A tyrosine ring on a β-strand marks this site on a DUF6883 domain-containing protein from Methylobacterium. Valine and leucine side chains lie on the strands nearby, while loops present a tryptophan and a proline-valine pair. The binder is a helical minibinder of 70 residues.

Target sequence: MRDRVPPRIVPPAKLTDYLLRLDHPVGGSKAAFFQALGFSDSHLDVITAALIAHPDHNPVAEIERDRWGTRCVVRCRIRTPDGRDPCILTVWIVPPNETDVRLVTAYPDELR

Starting binder: QTYDEQLIKQLENLKSPYDKMDIMLDVITANGGYKKVMKKMSKKLRKILKKLYNMFKNSKVFKIILKIVQ

All structures and binding outcomes here are computed, not measured. Each step makes one or two substitutions in the running best and is compared with it.

## Step 1: Q6K and Q10I

The predicted outcome of Q6K with Q10I is better engagement of the target. In the binder's first helix, Gln6 only grazes target Pro25, and Gln10 target His24. Afterward Lys6 has no stable partner, while Ile10 rests against Pro25, plausibly a good match of two nonpolar surfaces. Binder Ile65 loses contact with target Val91. This step cannot divide the credit between the substitutions, and both are carried forward.

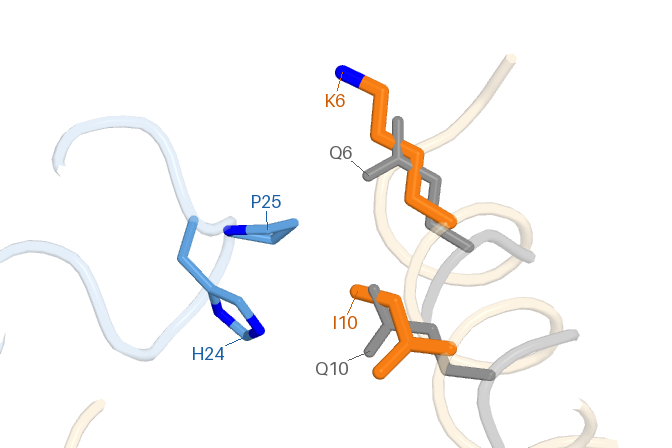
Q6K and Q10I beside target His24 and Pro25, with old side chains in gray, new ones in orange and target residues in blue. Only one of the repeated predictions is pictured each time, with dashes for its possible hydrogen bonds; only those that persist from model to model count as bonds in the text.

## Step 2: V69I

Relative to the running best, V69I is predicted to give an equivalent binder. Val69, in the binder's fifth helix, lies against target Tyr107, whereas isoleucine only brushes the ring. The extra carbon buys no closer fit, and valine stays.

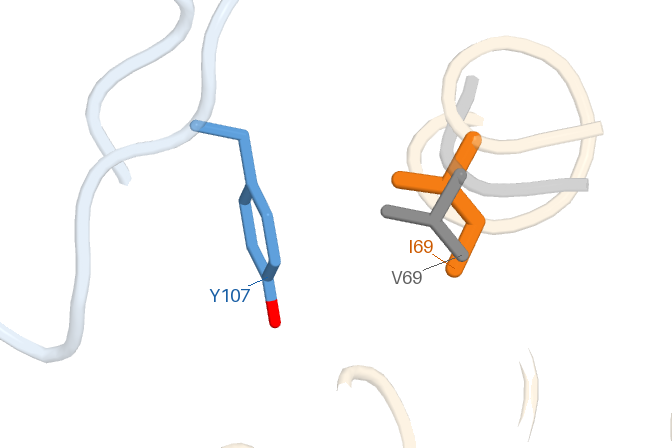
V69I next to target Tyr107.

## Step 3: I23L

Engineered into the running best, I23L preserves modelled binding. In the binder's second helix, Ile23 contacts target Tyr18, while leucine leans on target Val26. One hydrophobic contact seems to be worth about as much as the other, and isoleucine is retained.

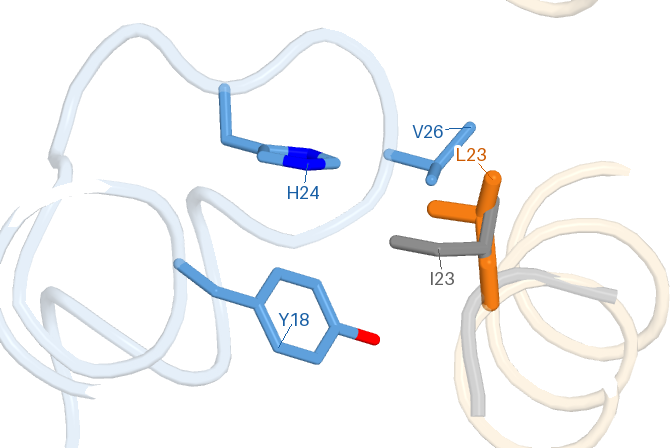
I23L with target Tyr18, His24 and Val26.

## Step 4: N58E

The N58E variant is expected to be just as able to bind the target. Asn58 sits in a binder loop and scarcely reaches target Glu64, and the same holds for glutamate. The two acids probably stay too far apart to repel much. The running best is unchanged.

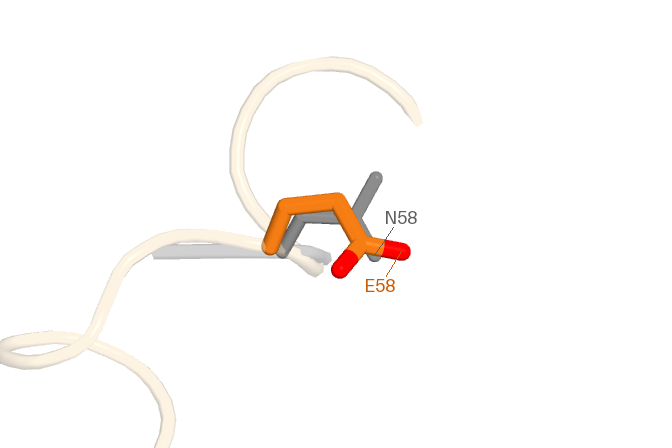
N58E, with no target residue near enough to be drawn.

## Step 5: I65M

The bottom line on I65M is that predicted binding is unaffected. Ile65, in the binder's fifth helix, touches target Tyr107. The longer, flexible methionine also reaches target Val91 and Thr105, and binder Asp26 gains contact with target Tyr18 and a hydrogen bond to Tyr107. Why these additions bring no benefit is not evident from the contacts. Isoleucine stays.

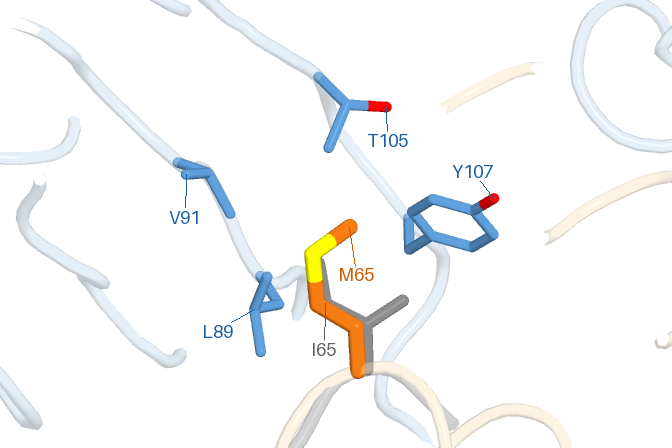
I65M among target Leu89, Val91, Thr105 and Tyr107.

## Step 6: I65H

In silico, I65H should lower affinity for the target. Histidine keeps isoleucine's contact with target Tyr107 and adds Val91, but binder Asp22 loses its hydrogen bond to Tyr107. Since methionine is tolerated here, the likely trouble is a rigid, polar ring against a largely hydrophobic surface. The substitution is dropped.

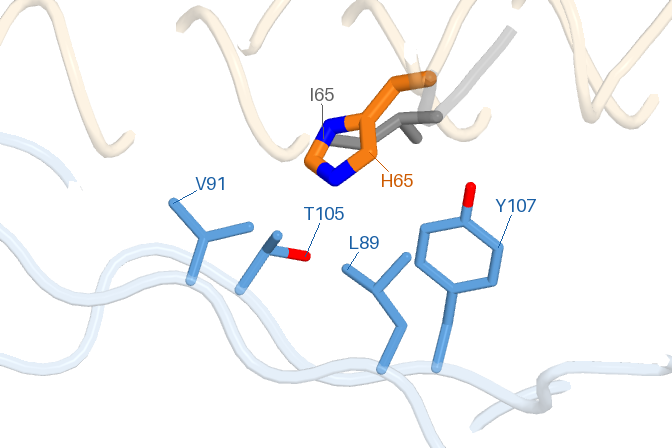
I65H facing target Leu89, Val91, Thr105 and Tyr107.

## Step 7: V61N and V69I

The computed outcome of V61N with V69I is a loss of engagement. Val61, in the binder's fifth helix, nestles against target Glu64, Val73 and Val91. Asparagine keeps the backbone hydrogen bond to Glu64 but packs only against Val73. Binder Ile69 meets target Tyr107 as valine did, while binder Ser59 gains a hydrogen bond to target Arg71 and binder Ile65 regains Val91.

Because V69I alone was neutral, V61N is the probable cause, putting a polar amide into a hydrophobic spot. Neither substitution is kept.

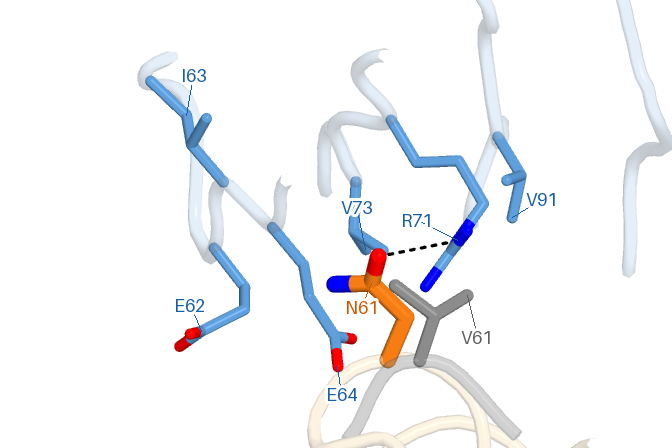
V61N with target Glu62, Ile63, Glu64, Arg71, Val73 and Val91.

## Step 8: K6E

Compared with the running best, K6E makes an equally good binder in the model. Lys6 has no lasting contact from the first helix, whereas glutamate forms a salt bridge with target Arg21 and touches Pro25, as binder Leu7 now does too. Salt bridges exposed to water often add little, which may be the case here. Lysine remains.

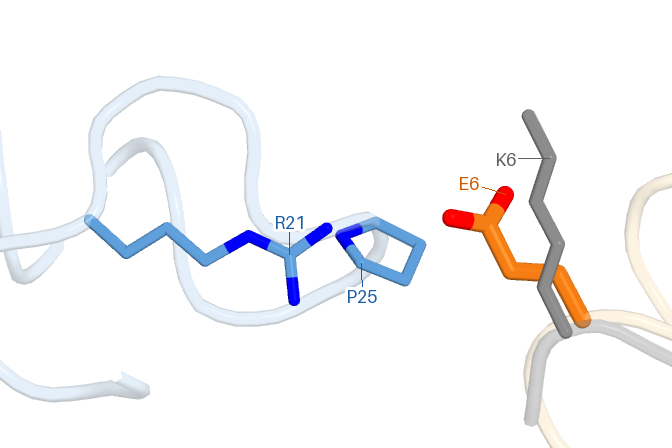
K6E near target Arg21 and Pro25.

## Step 9: L7V

Introduced into the running best, L7V tightens predicted binding. Leu7, in the binder's first helix, presses on target Val26, which the shorter valine hardly reaches. Binder Asp22 also loses contact with target Tyr18. These reduced contacts do not account for the gain. Val7 joins Lys6 and Ile10 in the running best.

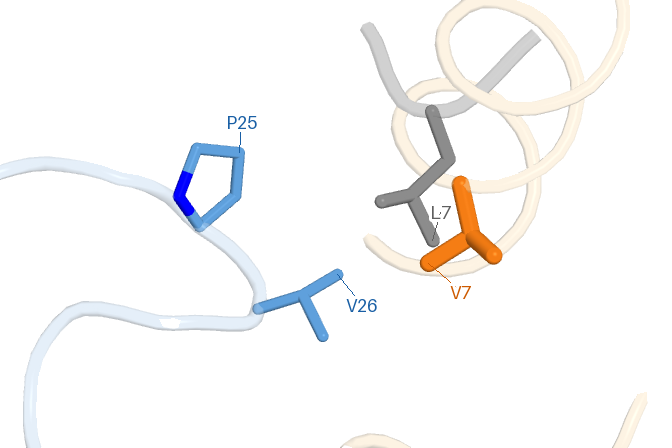
L7V beside target Pro25 and Val26.

## Step 10: Y3R

Y3R is expected to leave the binder less able to bind the target. Tyr3, early in the first helix, only skims target Pro25 and Val26. Arginine donates a hydrogen bond to the Pro25 backbone, and binder Asp22 gains interactions with target Tyr18 and Tyr107, but binder Ile23 comes away from target Val26. That lost hydrophobic contact may outweigh the gains. Tyrosine stays.

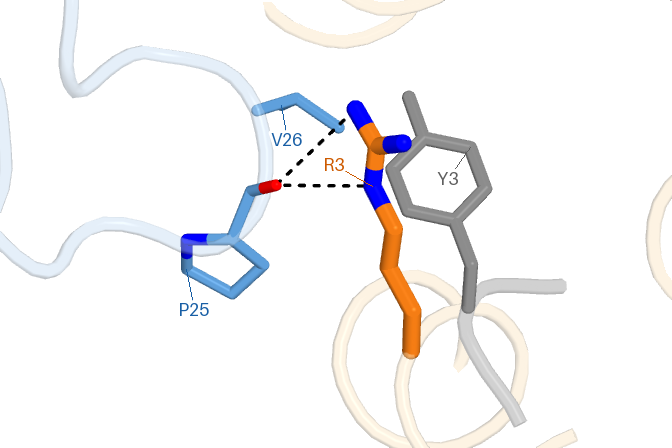
Y3R near target Pro25 and Val26.

## Step 11: V27F

For V27F, the computed verdict is unchanged binding. Valine and phenylalanine both meet target Val26 from the binder's second helix. Binder Val7 now settles against Val26 too, while binder Asp22 loses its salt bridge to target Lys14. The larger ring appears to fit without offering an advantage, and it is not adopted.

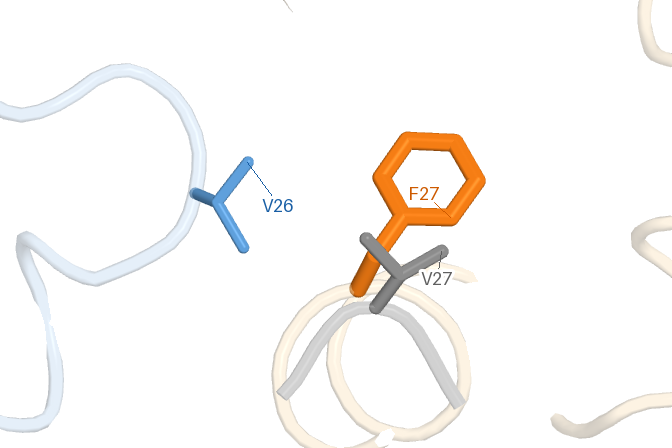
V27F against target Val26.

## Step 12: L25F

By computation, L25F should not alter affinity. Leu25, in the binder's second helix, rests on target Tyr107, and so does phenylalanine, although binder Asp22 loses its hydrogen bond to that tyrosine. Either hydrophobic side chain seems to cover the ring adequately, and leucine is kept.

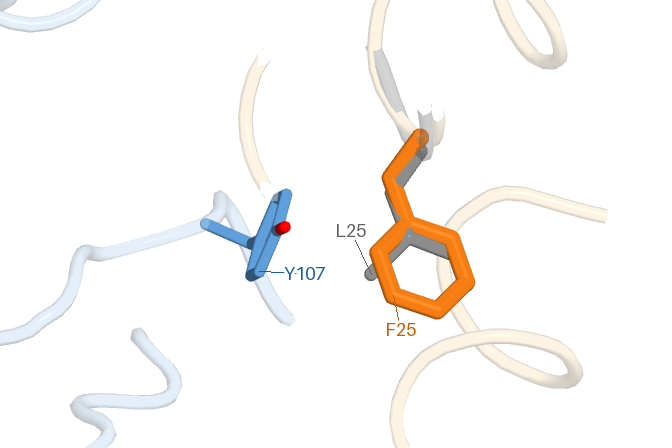
L25F alongside target Tyr107.

## Step 13: D22S

The predicted result of D22S is no change in engagement. Asp22, in the binder's second helix, forms salt bridges with target Lys14 and Lys30 and hydrogen bonds with Thr105 and Tyr107. Serine hydrogen-bonds to target Tyr18 and Thr105 and, like aspartate, sits against Thr105. The salt bridges thus look dispensable, perhaps because they only just repay the cost of taking a charge out of water. The running best stays as it is.

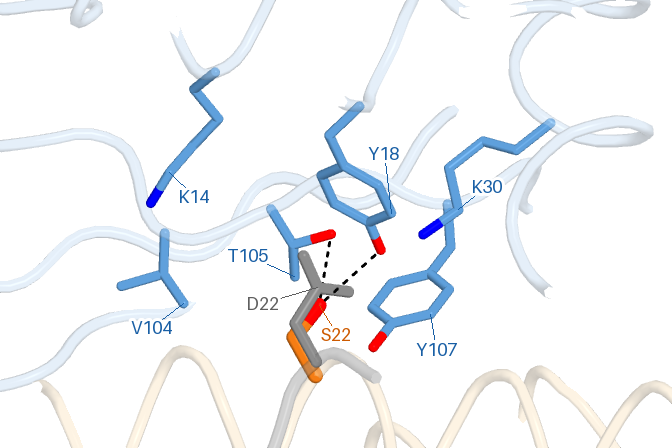
D22S among target Lys14, Tyr18, Lys30, Val104, Thr105 and Tyr107.

## Step 14: I10A

Relative to the running best, I10A makes a poorer binder in the prediction. Binder Ile10 covers target Pro25, whereas alanine merely grazes His24. Elsewhere, binder Val7 gains contact with target Val26, and binder Phe56 leaves target Trp68. A methyl group seems too small here, which suggests that isoleucine contributed in the first step. Ile10 is retained.

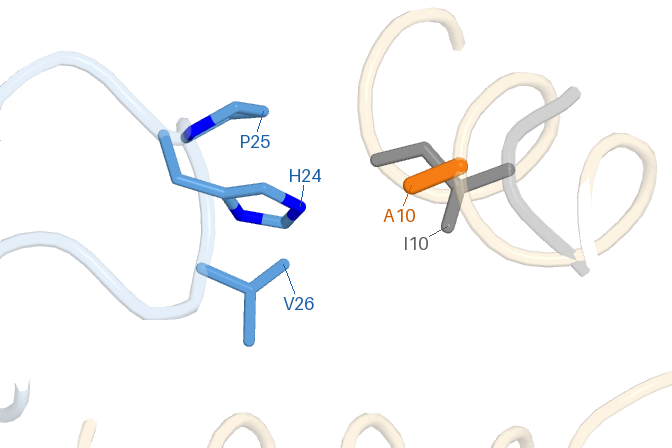
I10A with target His24, Pro25 and Val26.

## Step 15: A30K

Built into the running best, A30K loosens modelled binding. Ala30, in the binder's second helix, has no consistent target contact. Lysine reaches the backbone of target Pro25 with a hydrogen bond, but binder Ile23 parts from target Val26. The pattern echoes Y3R and hints that a long, positive side chain bonding to this backbone disturbs the neighboring packing. Alanine stays.

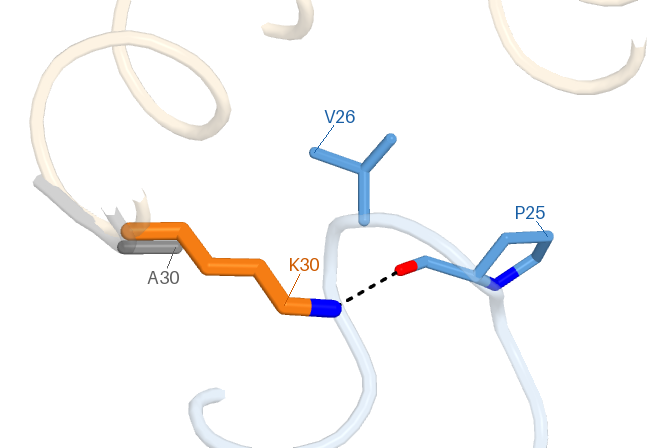
A30K near target Pro25 and Val26.

## Step 16: K60G

The K60G variant is predicted to be less able to bind the target. Lys60, at the start of the binder's fifth helix, lies along target Glu62 and makes a backbone hydrogen bond to Glu64. Glycine keeps only the hydrogen bond. Losing a positive side chain beside this acidic strand probably matters, and glycine may also make the helix less stable. Lysine is kept.

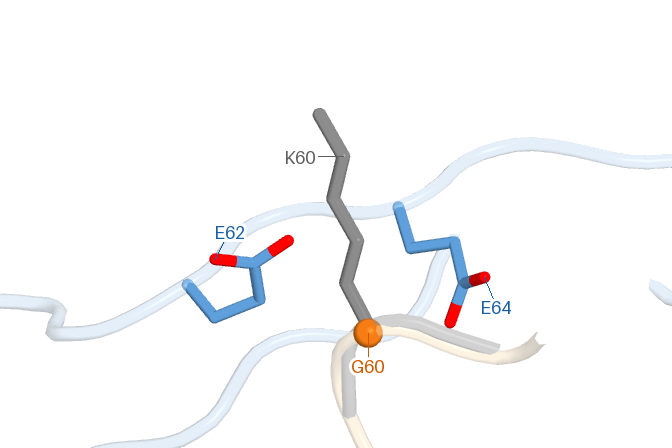
K60G beside target Glu62 and Glu64.

## Step 17: F56D

The upshot of F56D is no change in computed binding. Phe56, in the binder's fourth helix, leans on target Trp68. Aspartate instead forms a salt bridge with target Arg71, close to the like charge of Asp66. Arg71 also gains contacts with binder Ser59 and Val61 but loses its hydrogen bond to binder Tyr18. The gains and losses appear to cancel, and phenylalanine remains.

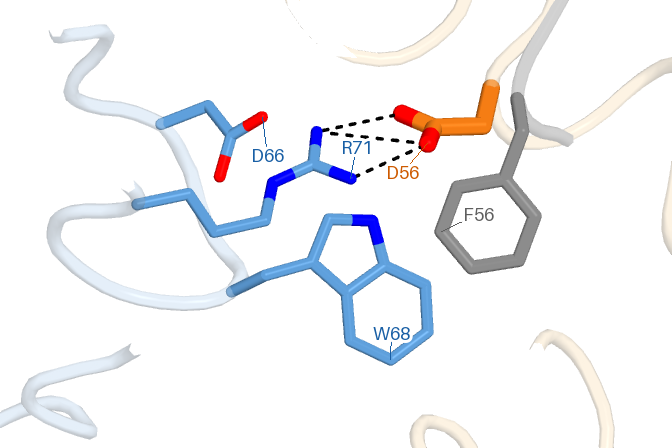
F56D with target Asp66, Trp68 and Arg71.

## Step 18: D22Y

In silico, D22Y should raise affinity for the target. Binder Asp22's salt bridges to target Lys14 and Lys30 and its hydrogen bond to Thr105 disappear. Tyrosine spreads over target Val91, Val104 and Thr105 and makes a backbone hydrogen bond with Tyr107. Binder Asp26 and Ile64 gain contact with target Tyr18 and Val73, respectively, while binder Ile10, Tyr18 and Asp19 lose their respective links to target Pro25, Ile93 and Lys14.

Removing the charge with serine changed little, so the gain probably comes from the ring covering nonpolar surface. Tyr22 is carried forward.

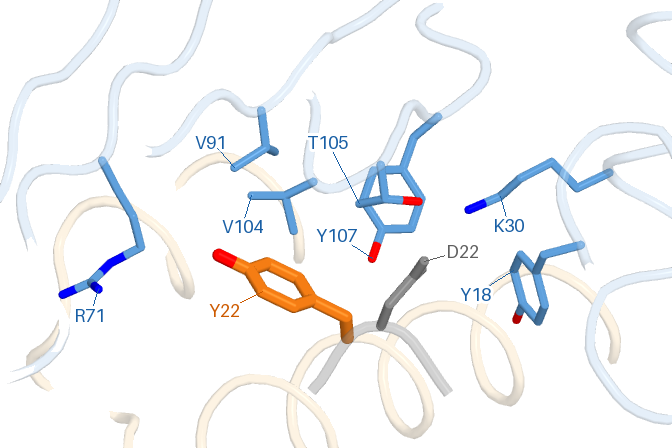
D22Y among target Tyr18, Lys30, Arg71, Val91, Val104, Thr105 and Tyr107.

## The resulting design

The best design overall carries Q6K, L7V, Q10I and D22Y. It is predicted to bind far better than the start, and its interface is modelled with confidence.

Final binder: QTYDEKVIKILENLKSPYDKMYIMLDVITANGGYKKVMKKMSKKLRKILKKLYNMFKNSKVFKIILKIVQ

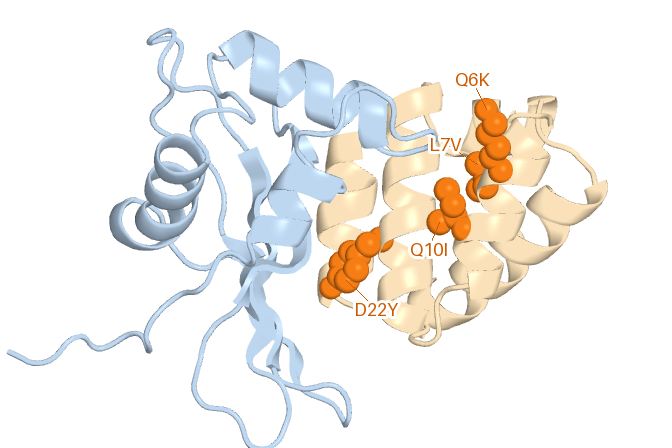
The whole final complex, with the target in pale blue, the binder in pale orange and the side chains that differ from the start as orange spheres.

## What this target wants

The predictions favor hydrophobic cover for the target's strands around Val73, Val91, Val104 and Tyr107. On the binder, that means tyrosine at 22, valine at 61 and isoleucine or methionine at 65, supported by nonpolar side chains at 25 and 69. Polar contacts border this patch in the final model: binder Ser59 and Lys60 meet the acidic strand, binder Asp26 pairs with target Tyr18 and Lys30, and binder Tyr18 bonds to target Asp66 and Arg71 while resting on Trp68.

Near the target's Pro25 and Val26, the predictions favor valine at binder position 7 and isoleucine at 10, although neither makes a firm contact in the final model. Positions 23 and 27 accept the hydrophobic alternatives tried.

The predictions disfavor histidine at 65, probably asparagine at 61, cutting back the side chains at 10 or 60, and long, positive residues at 3 or 30. Added salt bridges bring no predicted gain in these variants, so well-fitted nonpolar packing appears to be the better investment against this target.